# Antibody variants against a cytosolic protein from Borreliaceae

The surface this antibody Fv covers has three parts: a helical patch of lysines and hydrophobic side chains, a stretch of strands, and loops carrying both acidic and basic residues. It belongs to the target, a cytosolic protein from Borreliaceae. All structures and outcomes here are computed predictions, plausible but untested by experiment.

Target: MKEYYSLDLIFFSFNDNLIDRGILEYSTEPNIMAKASTEDRNFPIPSFRDPRTVVHIFDLEVSKGSFDYKLLTKLSNEQFYGNLSKAQKLKRLVFNDQMGLKIISNSAFFAEIPTRKYSADNDTVKFTIHAINCDVEKAS

Starting design: VH: QVQLVQSGAEVKKPGASVKVSCKAFGYISSRDLIHWVRQAPGQGLEWVGWIHLGGGFTKYAQKFQGRVTMTRDTSISTAYMELSRLRSDDTAVYYCAREDRDRPGYIIDVWGQGTMVTVSS VL: DIQMTQSPSSVSASVGDRVTIACRASQDVDDEVNWYQQRPGKAPQLLIYAADNLESGVPSRFSGSGSGTDFTLTINSLQPEDFATYYCQQALFSPPTFGGGTKLEIK

Co-folded model of the target and the binder:
Amino acid sequence: MKEYYSLDLIFFSFNDNLIDRGILEYSTEPNIMAKASTEDRNFPIPSFRDPRTVVHIFDLEVSKGSFDYKLLTKLSNEQFYGNLSKAQKLKRLVFNDQMGLKIISNSAFFAEIPTRKYSADNDTVKFTIHAINCDVEKAS
Amino acid sequence: QVQLVQSGAEVKKPGASVKVSCKAFGYISSRDLIHWVRQAPGQGLEWVGWIHLGGGFTKYAQKFQGRVTMTRDTSISTAYMELSRLRSDDTAVYYCAREDRDRPGYIIDVWGQGTMVTVSS
Amino acid sequence: DIQMTQSPSSVSASVGDRVTIACRASQDVDDEVNWYQQRPGKAPQLLIYAADNLESGVPSRFSGSGSGTDFTLTINSLQPEDFATYYCQQALFSPPTFGGGTKLEIK
């Protein structure tokens, strides 16, 4: 497991904490922009996804014992096992790949119980964060 | 081997603004943060905010939200903190300090010499 | 924000004494607490990071310990140059937050 890729050009923060030492993957759900359908018709009709309906997903894989592991574990446990209100569970998220994609949300949260991978001396943990109500800036 | 050198002392009247500079000598990564921390005479350390050098993103303490702006000019390795609508209780020494993102943890390992800002009528 | 409570606020001690300064975090910060020394009229200097790691160049009479919420800085066999103000700082969560400081004075 690599401890990090070269992230010098990427900014990512969750709960205003900079996270820059692991593997970050960005995706969306649903990831479908458009489709054609002929249901109960004699010809296809296109439909297009409203961008506001998309959930932005950030997967973070970090090594056990790393700083980001300690941070993300505390935040994840506070959300799942703690006594936070619904409003308190929603955190600020900022992502900028500095290649034209910028995403800001005040409603980000852990979506999954963290997945653990065990090996001899190299354990990792994957944290999945969903962001909704995002302000998205795209490559011009 | 990193050194931070700040601009000189300032005397300001209430309602004015001040802009303090912090020039870095030696290697500073684009991943690093520059923190601004102030200390009123005889008081403890009070965090003002940070700026991410590569992206220019900032976080300010809630107390300063709306009055502080942090910027940087990477071409001259200099960070700035501007505090507006000054009050007498803004009188303090203002430090810039580097957080090295290559070390584990949020380690603030290099501090500038401080800039005294005095606000008086 | 994480509150850091230092005690005592001041302590008087003699050269050669052993001094312990306590710091408590308002929530679990694992081992991510740093300690700074500030001599009068000078900027703070990093002394200990991640609870118990000495920064390069710091004399071995300084030591730190703790995890979770309770942390201590210990100075064995005080020297004249150790009379200063000491700050703890939690370093796990943004924003970083400092304790109120402990002034170590010569008795």

Binder residues are marked VH or VL and numbered sequentially along each chain. Each variant is compared with the reference, the best design so far.

1. VL D30, in CDR-L1, rests against target K70 and forms a salt bridge with target K74. Does VL D30→T improve affinity? Result: No, predicted affinity holds steady, and the starting design remains the reference. Threonine lies against both lysines, and VH L33 picks up target L18. The added packing may offset the lost salt bridge.

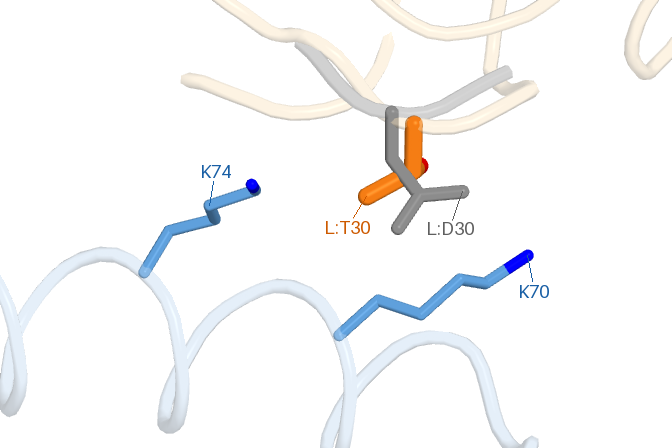
VL D30→T, with the old side chain in gray, the new one in orange, and target K70 and K74 in blue. The close-ups each come from a single predicted structure, whose polar contacts are dashed; the text follows the consensus of the predictions, so the two can differ.

2. VL A91, in CDR-L3, only grazes target F67. Is binding tighter, looser or the same with VL A91→W? Result: Looser in the model, so alanine stays. Tryptophan finds no stable contact, and VL D30 loses its salt bridge to target K74. The bulky, rigid ring probably nudges the neighboring loops out of place.

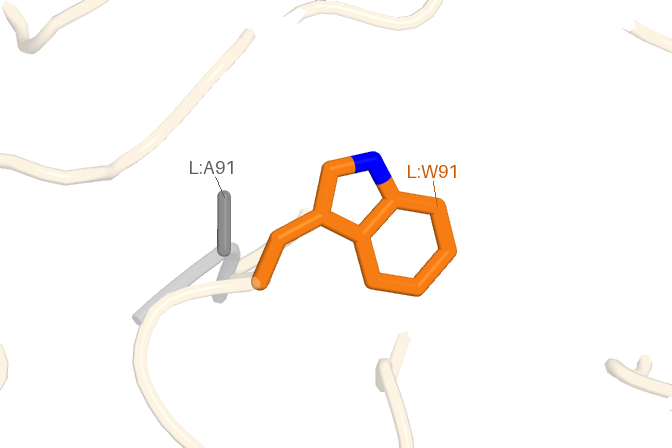
VL A91→W, with no target residue near enough to draw.

3. VH G105, in CDR-H3, brushes target F67. What does VH G105→H do to binding? Result: It enhances predicted binding, and this variant becomes the reference. Histidine just reaches target K70. Elsewhere, VH L33 gains contact with target L18, while VH F57 loses target V94 and K102. These contacts do not readily explain the gain, though replacing a flexible glycine may steady the loop.

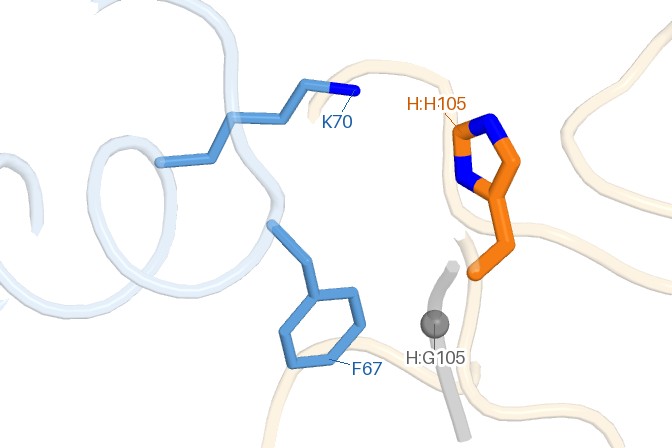
VH G105→H near target F67 and K70.

4. VL D30 still touches target K70 and pairs with the charge of target K74. Does VL D30→N improve affinity? Result: No, computed affinity drops, and aspartate stays. A hydrogen bond to target K74 replaces the salt bridge, VL E32 loses target F67, and CDR-H3 contacts shift. Threonine is tolerated here in the starting design, so lost charge alone is an unlikely explanation. Asparagine may fare worse because it also fails to pack against the lysines.

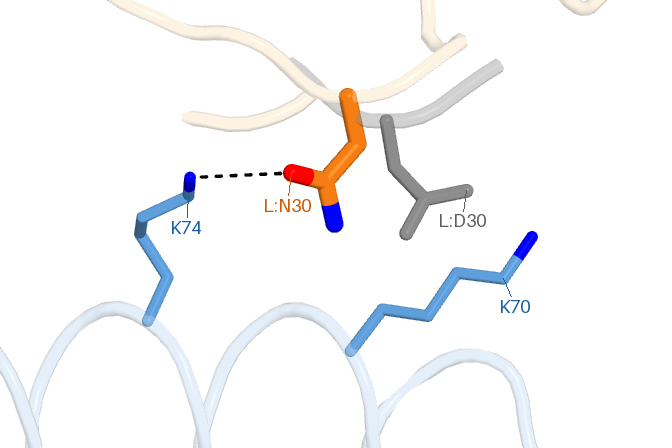
VL D30→N beside target K70 and K74.

5. VH D102 and VH R103 make backbone hydrogen bonds to target R21. VL S94 hydrogen-bonds to the backbone of target D16 and also contacts target N17. What is the verdict on VH D102→W, VH R103→Q and VL S94→R together: tighter, looser or the same? Result: Looser, by prediction, and none is kept. Both VH backbone bonds survive. The new arginine lies along target D16 and N17 but lacks serine's bond to the D16 backbone. That loss is a plausible cause, although the replacements cannot be judged separately.

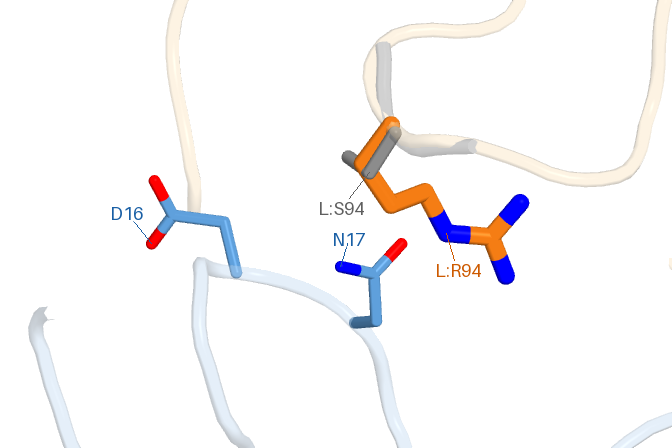
VL S94→R beside target D16 and N17.

6. VH G55 skims target Q98, VH K59 forms a salt bridge with target D16, and VL D28 forms another with target K74. How do VH G55→N, VH K59→H and VL D28→T affect binding? Result: They impair modelled binding, so the reference stands. Asparagine reaches target F11, while histidine and threonine still touch their old partners without the salt bridges. Giving up those charge pairs may cost more than the new contact returns, but no single replacement can be blamed.

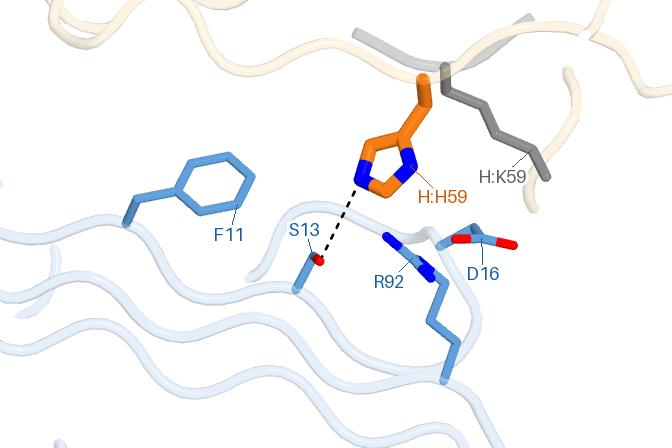
VH K59→H with target F11, S13, D16 and R92.

7. VH G55, in CDR-H2, has only its glancing contact with target Q98. Does VH G55→F improve affinity? Result: Yes, predicted affinity improves, and the replacement joins VH H105 in the reference. The ring settles against target L9, I10, F11, N96 and Q98. Nearby, VH H52 gains target L18, and VH F57 recovers target V94 and K102. Phenylalanine likely buries a partly hydrophobic surface that glycine leaves uncovered.

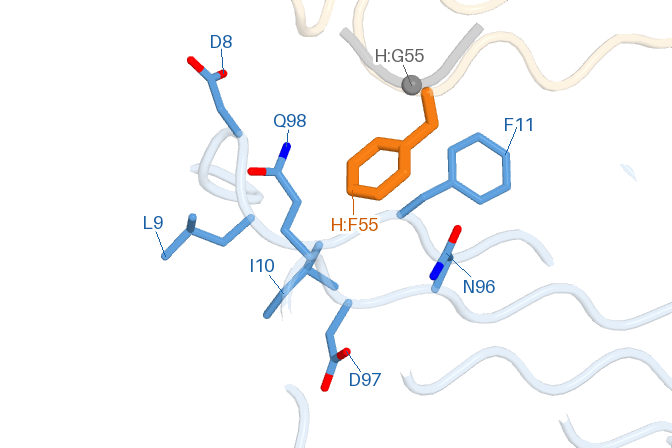
VH G55→F among target residues including L9, I10, F11, N96 and Q98.

8. VH R101, in CDR-H3, forms a salt bridge with target D20, lies against target L18 and hydrogen-bonds to its backbone. Its own backbone bonds to target R21. Does VH R101→Y make binding tighter, looser or the same? Result: Far looser in the prediction, so arginine stays. The model can no longer place the binder reliably, leaving no new contacts to interpret. Tyrosine presumably cannot reproduce arginine's combination of reach, positive charge and hydrogen bonding.

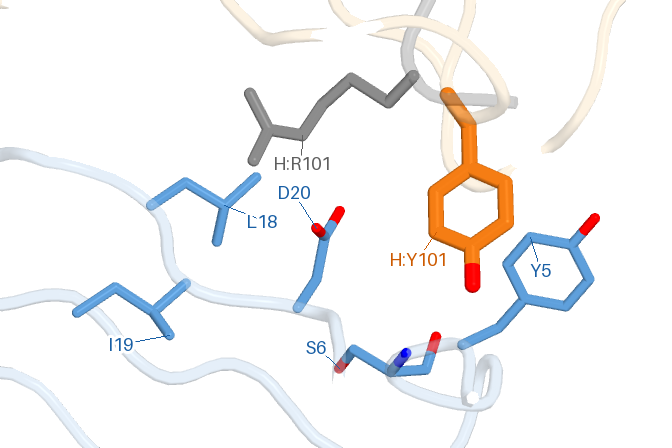
VH R101→Y, laid onto the reference pose, near target L18, I19 and D20.

9. VH F57 covers target F11, V94, N96 and K102. VH P104 grazes target R21 and F67, while VH Y106 leans on both and hydrogen-bonds to target D20 and D68. What do VH F57→I, VH P104→E and VH Y106→N do to binding? Result: They enhance computed binding, and all three enter the reference. Isoleucine keeps target F11 and N96, glutamate remains peripheral, and asparagine hydrogen-bonds to target R21 while still touching F67. VH W50 now meets target F11, and VH H105 gains a backbone bond to target R21 as VH R101 loses one. A better fit around that target arginine may contribute, but the credit belongs to the set.

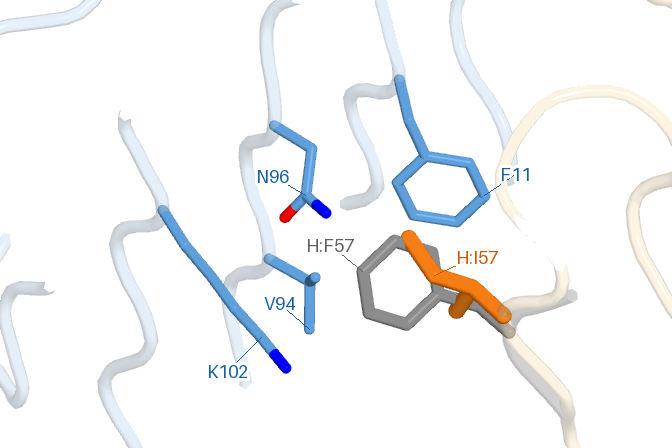
VH F57→I with target F11, V94, N96 and K102.

10. VH S30 and VH G54 lightly touch target L9, and VH L33 sits against target L18. Do VH S30→A, VH L33→T and VH G54→N improve affinity? Result: No, modelled affinity is steady, and the reference is retained. Alanine has no lasting contact, threonine only skims target L18, and asparagine brushes target Q98. VH H52 gains contact with target L18, perhaps making up for the missing leucine.

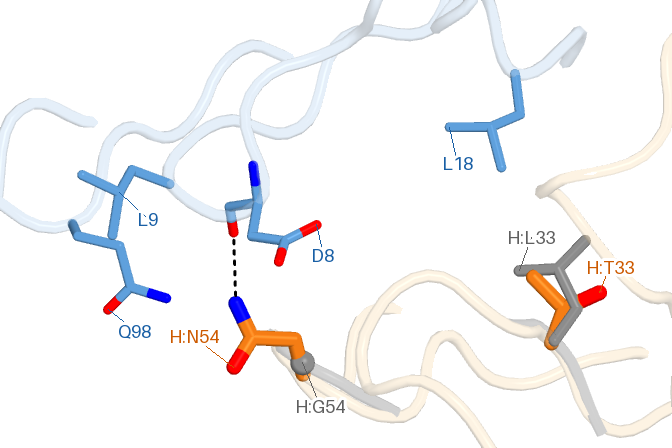
VH G54→N and VH L33→T with target D8, L9, L18 and Q98.

11. VL V29, in CDR-L1, makes marginal contact with target K74. What is the verdict on VL V29→E: tighter, looser or the same? Result: The same, as computed, so valine stays. Glutamate forms no steady contact despite the nearby lysines. An extra negative charge probably offers little unless it is positioned to pair with one.

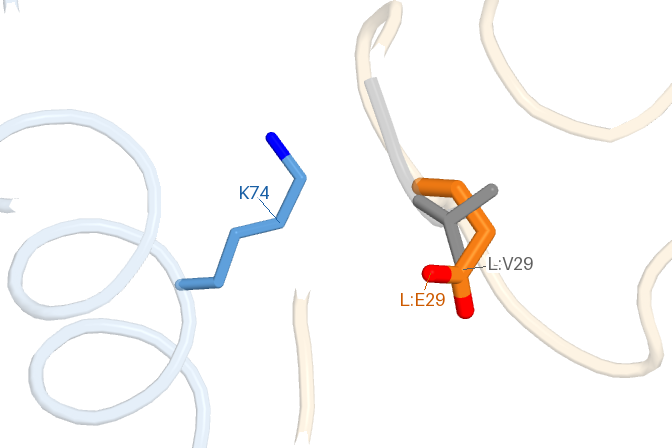
VL V29→E near target K74.

12. VL A91 still sits at the fringe of target F67. What does VL A91→M do to binding? Result: It leaves predicted binding essentially unchanged and is not carried forward. Methionine also just grazes target F67. Its flexible chain may fit where tryptophan's ring is disruptive, but neither adds useful packing.

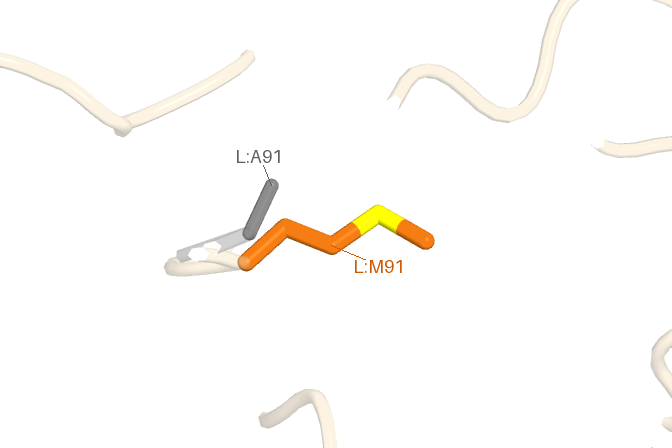
VL A91→M, with no target residue close enough to show.

13. VH R31 holds target D20 through a salt bridge and a hydrogen bond to its backbone. VH L33 touches target L18, and the backbone of VH H105 bonds to target R21. Do VH R31→K, VH L33→I and VH H105→S improve affinity? Result: No, affinity is expected to hold steady, and the reference stands. Lysine lies against target L9 instead, isoleucine keeps target L18, and serine preserves the backbone bond. In this setting, the histidine ring appears dispensable.

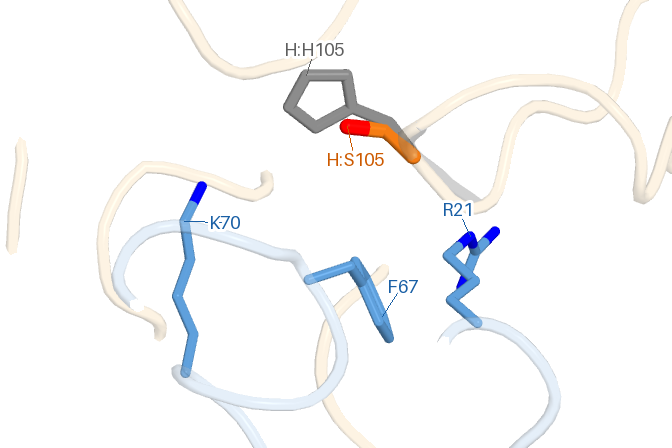
VH H105→S with target R21, F67 and K70.

14. VH R31, in CDR-H1, remains paired with target D20. Is binding tighter, looser or the same with VH R31→K alone? Result: The same in the model, and arginine is retained. Lysine again trades target D20 for L9. This suggests that the salt bridge contributes little, or that the new packing compensates for it.

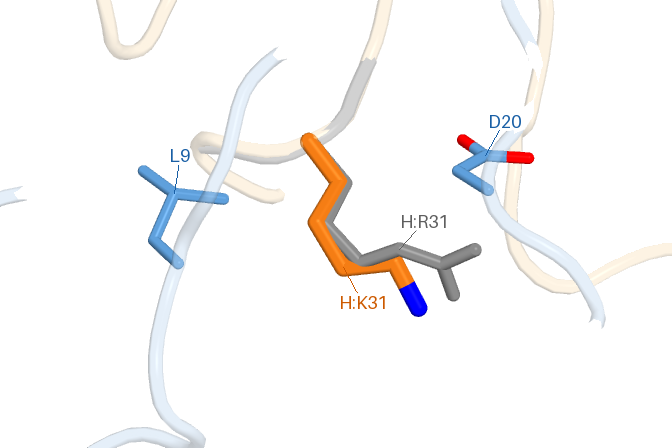
VH R31→K with target L9 and D20.

The best design overall carries VH G55→F, VH F57→I, VH P104→E, VH G105→H and VH Y106→N, with VL unchanged. It is predicted to bind far better than the starting design, with a confidently modelled interface.

Final design: VH: QVQLVQSGAEVKKPGASVKVSCKAFGYISSRDLIHWVRQAPGQGLEWVGWIHLGFGITKYAQKFQGRVTMTRDTSISTAYMELSRLRSDDTAVYYCAREDRDREHNIIDVWGQGTMVTVSS VL: DIQMTQSPSSVSASVGDRVTIACRASQDVDDEVNWYQQRPGKAPQLLIYAADNLESGVPSRFSGSGSGTDFTLTINSLQPEDFATYYCQQALFSPPTFGGGTKLEIK

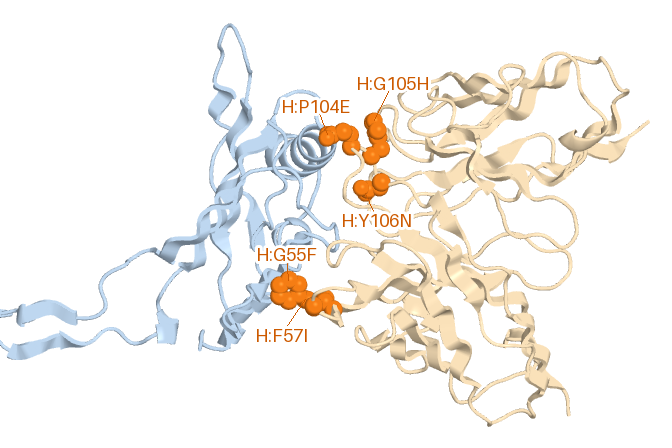
The final complex, with the target in pale blue, the binder in pale orange, and side chains that differ from the start as orange spheres.

So what does this target want? The predictions favor arginine at VH 101, facing target L18 and D20, and a hydrophobic ring at VH 55, covering target L9 to F11. They also favor VH I57, E104 and N106 as a set, with the CDR-H3 backbone bonded to target R21 and either histidine or serine at VH 105.

On the helical patch, acidic VL D28, D30, D31 and E32 meet target K70 and K74, while hydrophobic VL L92 and F93 cover target F67, L71 and L75. Near target D16, the predictions lean toward lysine at VH 59 and a small hydrogen-bonding serine at VL 94, though that evidence comes from combined replacements.

VH 30, 31, 33 and 54 and VL 29 tolerate the changes tried. The predictions argue against tryptophan at VL 91, asparagine at VL 30, removing several salt bridges at once and, most strongly, tyrosine at VH 101.